Scientist: A methionine on a strand of the target meets leucine, serine and tryptophan side chains from the starting nanobody. The target is a secretion system C-terminal sorting domain-containing protein from Chitinophagaceae, possibly just one domain of it.

Target sequence: MRQKLNRILQIDQTGSGGNDGTPKVPNPEIMIPKVVVRPNPFFTSITLDVTCAQGKHVIVRMFDEDDKIVKMFSWFLVKGINITNISEVEFLPSGVYSLDIVDLEGDVLYSTHISKG

Starting nanobody: QVQLQESGGGLVQPGSSLRLSCAASGFTFSKYLMAWVRQAPGKGPEWVSSIIGSGDSSWYATSVKGRFSISRDNPSKTLYLQMNSLRPEDSAVYYCARMPTRKNYRGRTYRGQGTQVTVSS

Predicted starting complex, target first:
Amino acid sequence: MRQKLNRILQIDQTGSGGNDGTPKVPNPEIMIPKVVVRPNPFFTSITLDVTCAQGKHVIVRMFDEDDKIVKMFSWFLVKGINITNISEVEFLPSGVYSLDIVDLEGDVLYSTHISKG
Amino acid sequence: QVQLQESGGGLVQPGSSLRLSCAASGFTFSKYLMAWVRQAPGKGPEWVSSIIGSGDSSWYATSVKGRFSISRDNPSKTLYLQMNSLRPEDSAVYYCARMPTRKNYRGRTYRGQGTQVTVSS
Repeated sequence: MRQKLNRILQIDQTGSGGNDGTPKVPNPEIMIPKVVVRPNPFFTSITLDVTCAQGKHVIVRMFDEDDKIVKMFSWFLVKGINITNISEVEFLPSGVYSLDIVDLEGDVLYSTHISKG
Repeated sequence: QVQLQESGGGLVQPGSSLRLSCAASGFTFSKYLMAWVRQAPGKGPEWVSSIIGSGDSSWYATSVKGRFSISRDNPSKTLYLQMNSLRPEDSAVYYCARMPTRKNYRGRTYRGQGTQVTVSS
């Protein structure tokens, strides 16, 4: 592997509040311009509707309030519209969850909070 | 510095088993989500499995679920992948990876140099 992987997460100039060389998370909206996570609140399943500018392998991660992973899976995004479901969430405790989409280099492409009803 | 060294690959027949190992150093191993990622020639990388720092929870790609088992031994700072019922499509270079945590969005994935697995038929 070329050394690009370890430098990708440092592409931003430090803007506010950081050291020089402390990168901000890149703005992933150019790579995945649309992400819809529904419903919110969720009950028995979550639909991910992702528009992607080019083909990309990603990992979807879902965290509880204690930052413990409760769901994790890979997803091969194609250019255009991509839709998938997260199932087996009915028995998760009610509360706020975090969901992110990361690439295999570790760049966070999308992050949000969602609620279990 | 973070160092990850994979081993245990080889050439095997379909249906065989292999156990991959990854020796980790340069970080507090037990605090990090660890993963296996594989890459076949001419294809993009594919996530295989992840395991949390404590070892209590793990996740698998659909293509390997039921056949592969990820584990870790935190005292020896070693990550493992037990691969059973190997198929030709499992042929790839397998990489041990340290994934960014939820608390560090500016973190990065670190991986080793990989170990080759070839399943011939």

How do they fit together?

Colleague: The structures and outcomes are computed rather than measured, with each change judged by how a structure prediction model rates the interface. Numbering runs sequentially along each chain, with no antibody scheme. Your methionine is target M72, surrounded by binder L33, W47, S50 and W59. The CDR3 loop reaches target R61, F63 and the loop around E105.

Scientist: What does R108Y do in CDR3?

Colleague: It is predicted to be harmful. The arginine grazes target E105, whereas the tyrosine grazes G106 in a shifted pose. Losing a positive charge near the glutamate may matter. The starting design stays.

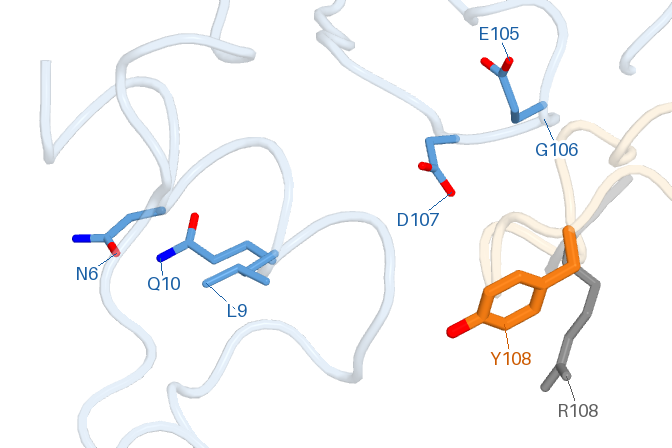
R108Y, with the old side chain gray, the new one orange and target residues, including E105 and G106, blue. In every panel, a dashed line is a polar contact in that particular model; the description keeps to bonds found in a majority of the models.

Scientist: And G107L next door?

Colleague: Computed binding holds steady. The glycine's faint contact with target G106 goes and the leucine finds no lasting partner, while binder R102 gains a salt bridge to target D67. The change is not kept.

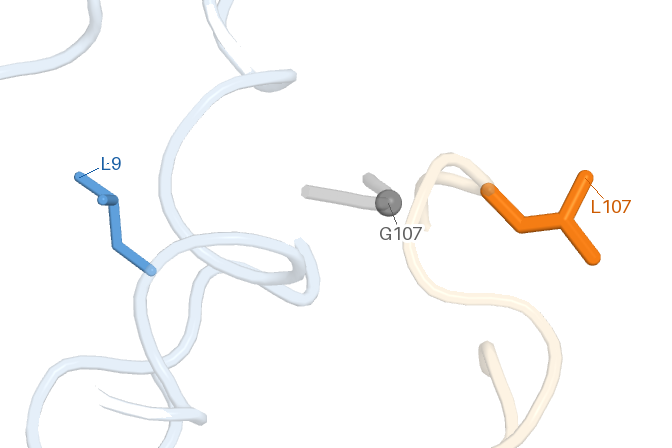
G107L with target L9.

Scientist: What about R102A+Y105L, also in CDR3?

Colleague: Computed binding goes down. Alanine still meets target F63 but cannot make the arginine's hydrogen bond to S98. Leucine loses the tyrosine's bond to target S111 and only skims V108, and the pose moves. Either change could be responsible, and neither is kept.

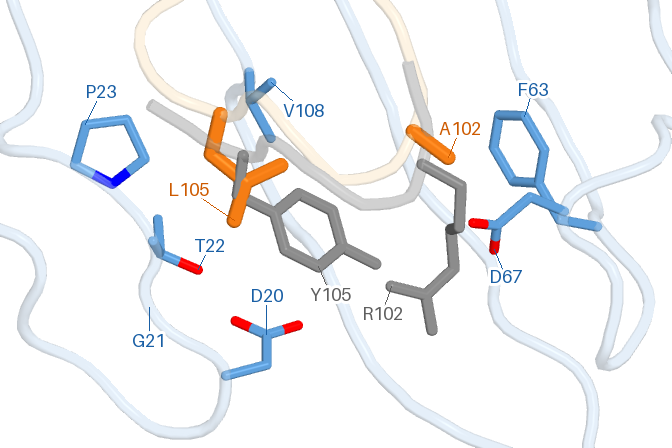
R102A+Y105L with target F63, D67 and V108.

Scientist: How does Y105F+R106P fare?

Colleague: This mutant is predicted to be helpful and becomes the best design so far. Phenylalanine stays against target V108, without the hydroxyl that bonds to S111. Binder position 106 has no lasting contact before or after, though proline may stiffen CDR3. As the pose adjusts, binder M99 settles against target I59, while binder L33 leaves target M72 and binder R102 loses its bond to target S98. Neither change can be credited alone.

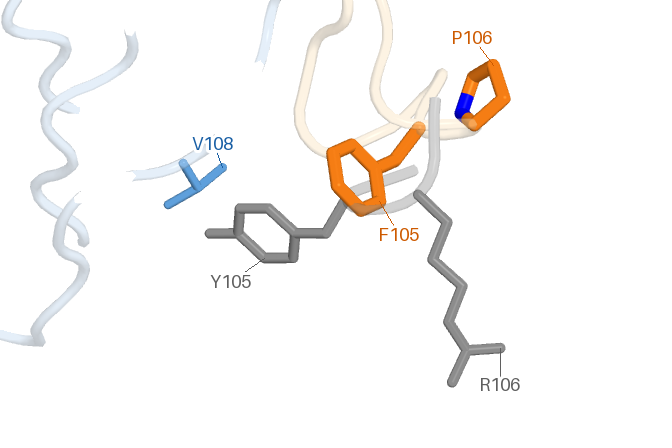
Y105F+R106P with target V108, the old binder laid onto the new pose.

Scientist: With that pair in place, what does P100Y do?

Colleague: It is predicted to be harmful, so proline stays. This CDR3 position keeps its backbone hydrogen bond to target R61 but no longer rests against G106, and binder T109 loses its bond to the target L104 backbone. The compact proline ring may fit this loop better.

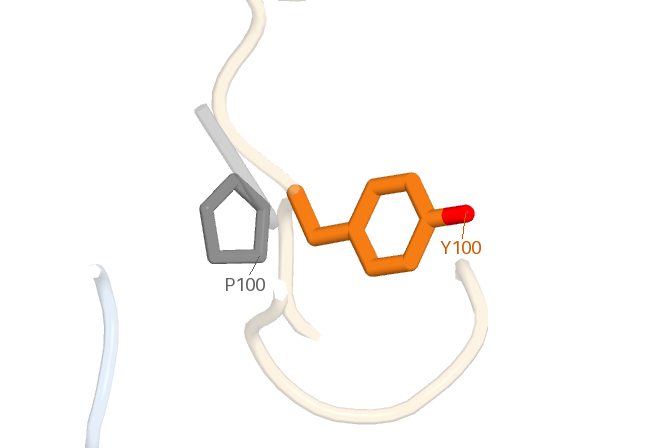
P100Y, the old binder laid onto the new pose.

Scientist: And S50F+R102N?

Colleague: Computed binding goes down sharply, and the pair is dropped. Beforehand, S50 in CDR2 touches target M72, while binder R102 lies against target F63, pairs with D67 and bonds to S111. The mutant cannot be placed reliably, so crowding by phenylalanine and the lost charge are only possible explanations.

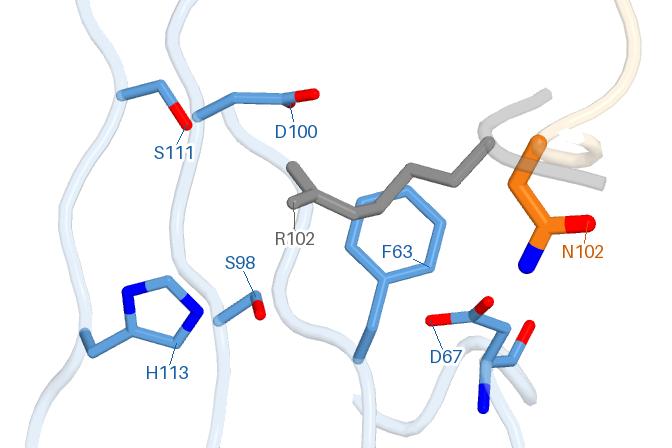
R102N with target F63, D67 and S111, the mutant laid onto the earlier pose.

Scientist: What about R102H alone?

Colleague: That is predicted to be harmful, and arginine stays. Histidine touches target F63 and D67, but a hydrogen bond replaces the salt bridge. The pose shifts and binder M99 leaves target I59. A shorter, mostly neutral side chain probably suits the aspartate less well.

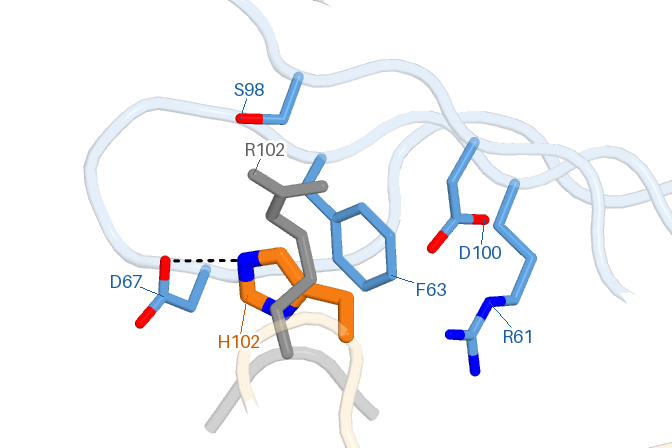
R102H with target F63 and D67, the old binder laid onto the new pose.

Scientist: Further along CDR3, what happens with T109H?

Colleague: Computed binding goes down a long way, so threonine remains. It hydrogen-bonds to the backbone of target L104 and G106, and lies against E105 with a bond between their main chains. Histidine also bonds to that loop, but the main-chain pairing goes, the pose moves, and binder framework residue P45 loses its backbone bond to target H57. Renewed contacts with target M72 and S98 apparently do not compensate.

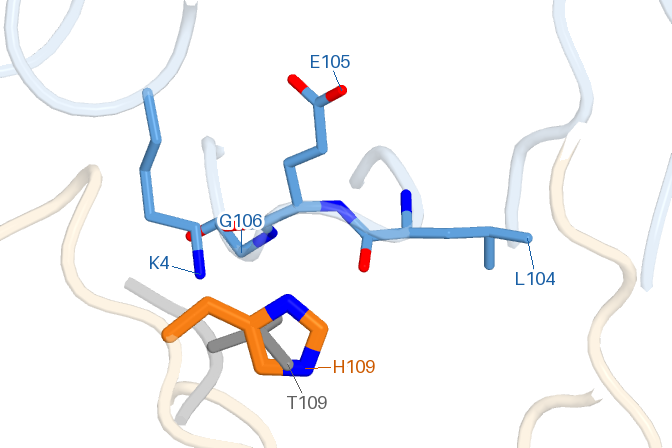
T109H with target L104, E105 and G106, the old binder laid onto the new pose.

Scientist: And W59M+T109M?

Colleague: The pair is predicted to be very harmful and is discarded. It removes the CDR2 tryptophan covering target I69 and M72, along with the threonine's hydroxyl. No dependable arrangement emerges, so the damage cannot be apportioned.

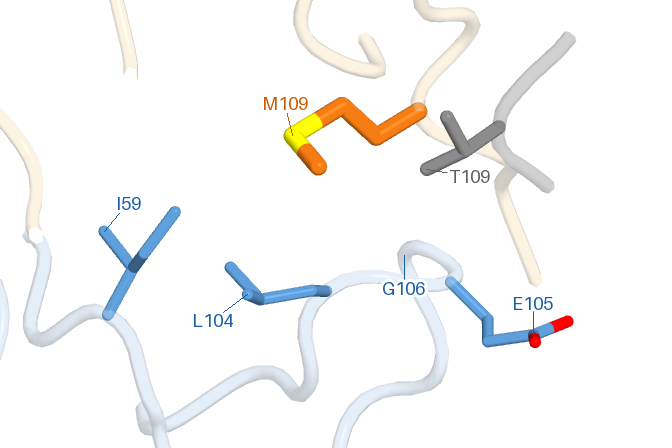
T109M with target I59, L104, E105 and G106.

Scientist: What does M99W+T109S give?

Colleague: Computed binding again goes down steeply, and neither change is kept. A bulky ring replaces the CDR3 methionine beside target I59, and the threonine loses its methyl group. The mutant's placement is too uncertain to read new contacts from.

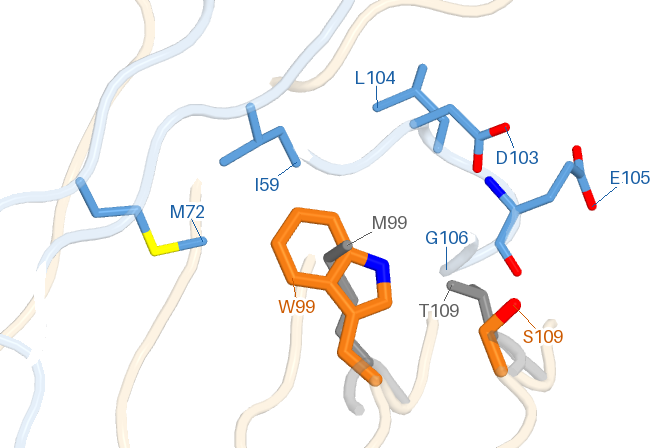
M99W+T109S with target I59 and L104 to G106, the mutant laid onto the earlier pose.

Scientist: And T109S by itself?

Colleague: Even that is predicted to be very harmful. Serine keeps the main-chain pairing with target E105 but loses the bonds to L104 and G106, and binder M99 slips off target I59 as the pose changes. Threonine stays; its branched shape may hold the hydroxyl where this loop can use it.

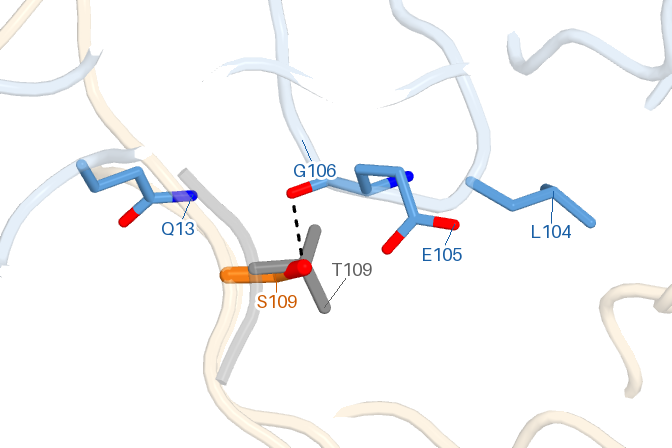
T109S with target L104, E105 and G106, the old binder laid onto the new pose.

Scientist: How about W59N+R102H?

Colleague: Computed binding goes down heavily, with no trustworthy pose, and the mutant is set aside. Histidine alone is already unfavorable. Putting a small polar asparagine in place of the ring over target I69 and M72 plausibly adds to the cost.

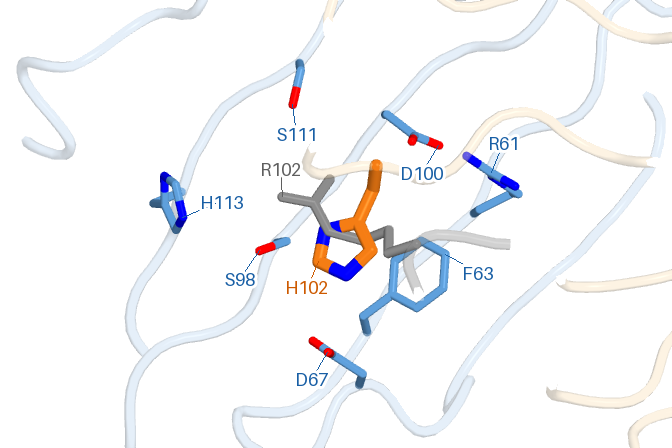
R102H with target F63, D67 and S98.

Scientist: What about R102K?

Colleague: It is predicted to be harmless. Lysine keeps the contact with target F63 and the salt bridge to D67, and bonds to S98 instead of S111. That suggests length and positive charge are what count here. With no gain, the best design so far retains arginine.

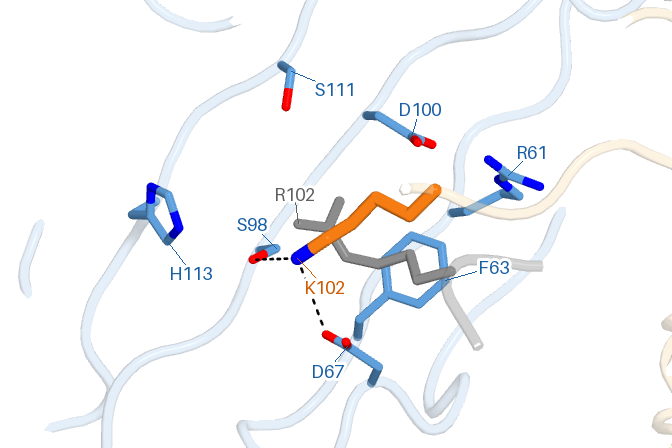
R102K with target F63, D67, S98 and S111.

Scientist: In CDR2, what does I52D do?

Colleague: Computed binding goes up, and I52D joins Y105F+R106P in the best design so far. Neither isoleucine nor aspartate holds a contact with the target. Binder R102 regains its hydrogen bond to target S98, but the contacts do not explain how this change helps.

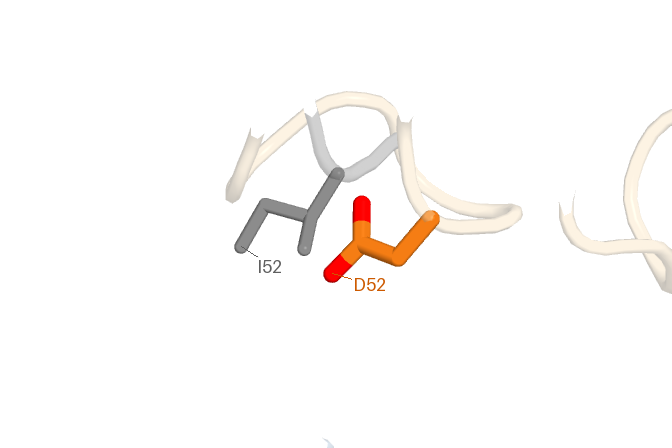
I52D, with no target residue close enough to draw.

Scientist: From there, what about K103S+T109P in CDR3?

Colleague: That mutant is predicted to be very harmful and is dropped. Serine trades the lysine's glancing contact with target D67 for a bond to S111. Proline, with neither hydroxyl nor backbone NH, loses hold of the target's E105 loop, and binder R102 leaves target F63 in the altered pose. The other threonine replacements make proline the likelier cause, though it is not isolated.

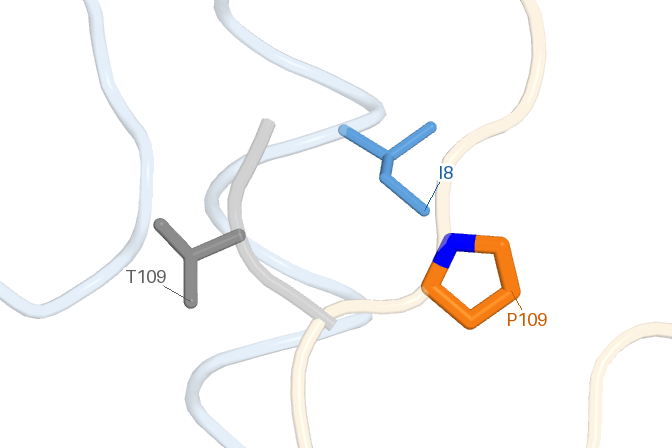
T109P with target I8, the old binder laid onto the new pose.

Scientist: And W59M on its own?

Colleague: Computed binding goes down sharply, so tryptophan stays. Methionine lies along target V70, K71 and M72 but gives up I69, as does binder L33. The shifted binder links S54 and D56 to target K68, yet those polar contacts seem a poor substitute for a broad ring over a hydrophobic patch.

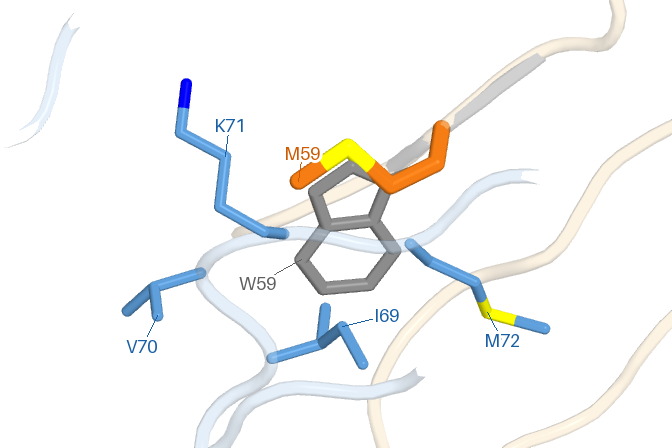
W59M with target I69 to M72, the old binder laid onto the new pose.

Scientist: How does M99W+P106R fare?

Colleague: It is predicted to be very harmful and is not kept. The methionine only brushes target I59 and D103, whereas tryptophan presses against I59, L104 and G106. The restored arginine grazes target D12. Meanwhile the pose moves, binder P45 and P100 lose their backbone bonds to target H57 and R61, and binder F105 leaves target V108. Added bulk, a looser loop or both could be responsible.

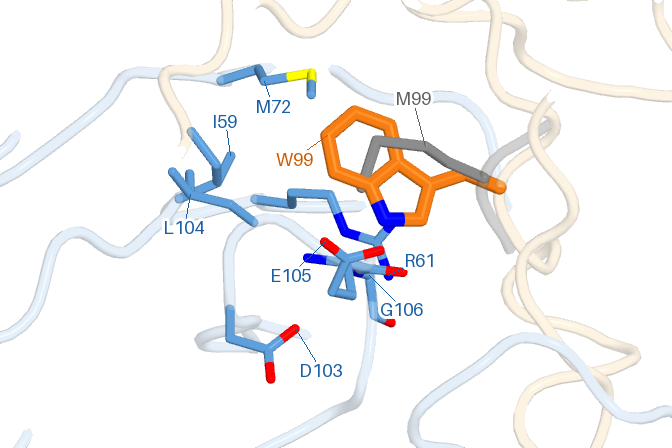
M99W with target I59, L104 and G106, the old binder laid onto the new pose.

Scientist: What happens with W59L?

Colleague: Computed binding goes down a long way, and tryptophan is retained. Leucine still reaches target I69 and M72 and adds V70 and K71, but the binder shifts. Its framework W47 loses its packing against target I59 and S74, despite a new backbone bond to S74, and its P45 touches target H57 without bonding to it. Hydrophobic character alone appears insufficient.

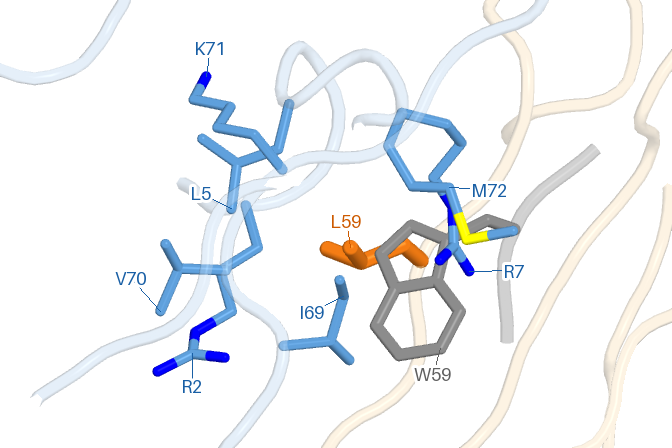
W59L with target I69, V70, K71 and M72.

Scientist: And M99G?

Colleague: It is predicted to be very harmful, so methionine stays. Glycine loses only light contacts with target I59 and D103, but the pose changes, separating binder P100 from target R61 and G106, and binder F105 from target V108. Methionine may support the shape of CDR3 in a way flexible glycine cannot.

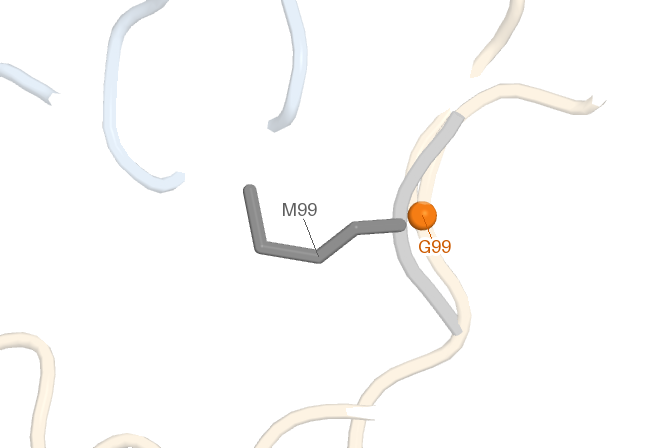
M99G, the old binder laid onto the new pose.

Scientist: Which design is best overall?

Colleague: The one carrying I52D+Y105F+R106P. Its computed binding is far better than the starting design's, and its interface is confidently predicted.

Final sequence: QVQLQESGGGLVQPGSSLRLSCAASGFTFSKYLMAWVRQAPGKGPEWVSSIDGSGDSSWYATSVKGRFSISRDNPSKTLYLQMNSLRPEDSAVYYCARMPTRKNFPGRTYRGQGTQVTVSS

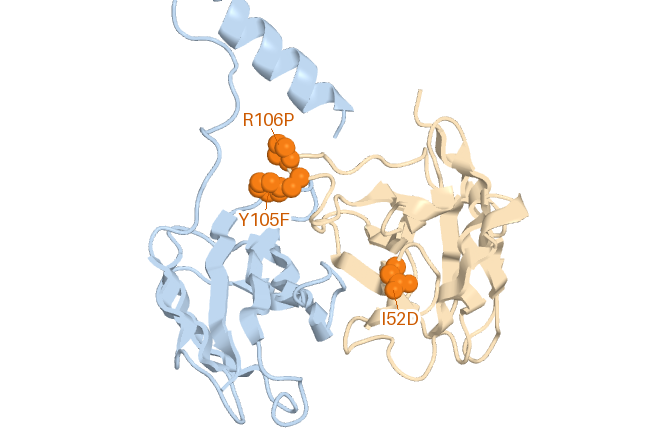
The final complex, with the target pale blue, the binder pale orange and side chains that differ from the start as orange spheres.

Scientist: So what does this target want from a binder?

Colleague: The predictions favor large aromatics on its hydrophobic surface: binder W59 over target I69 and M72, and binder W47 over target I59 and M72 to S74, with binder L33 and S50 alongside. At the target's L104 to G106 backbone, they favor threonine at binder 109. Binder P45 and P100 supply backbone bonds to target H57 and R61, and binder R111 forms a salt bridge with target E105.

They also favor a long, positive side chain at binder 102, near target F63 and D67, and phenylalanine at 105 against target V108, together with proline at 106. Binder D52 and M99 are preferred despite little or no direct contact. The predictions argue against shrinking W59, shortening and neutralizing R102, putting tyrosine at 100 or 108, stripping M99 to glycine, or replacing T109, even with serine.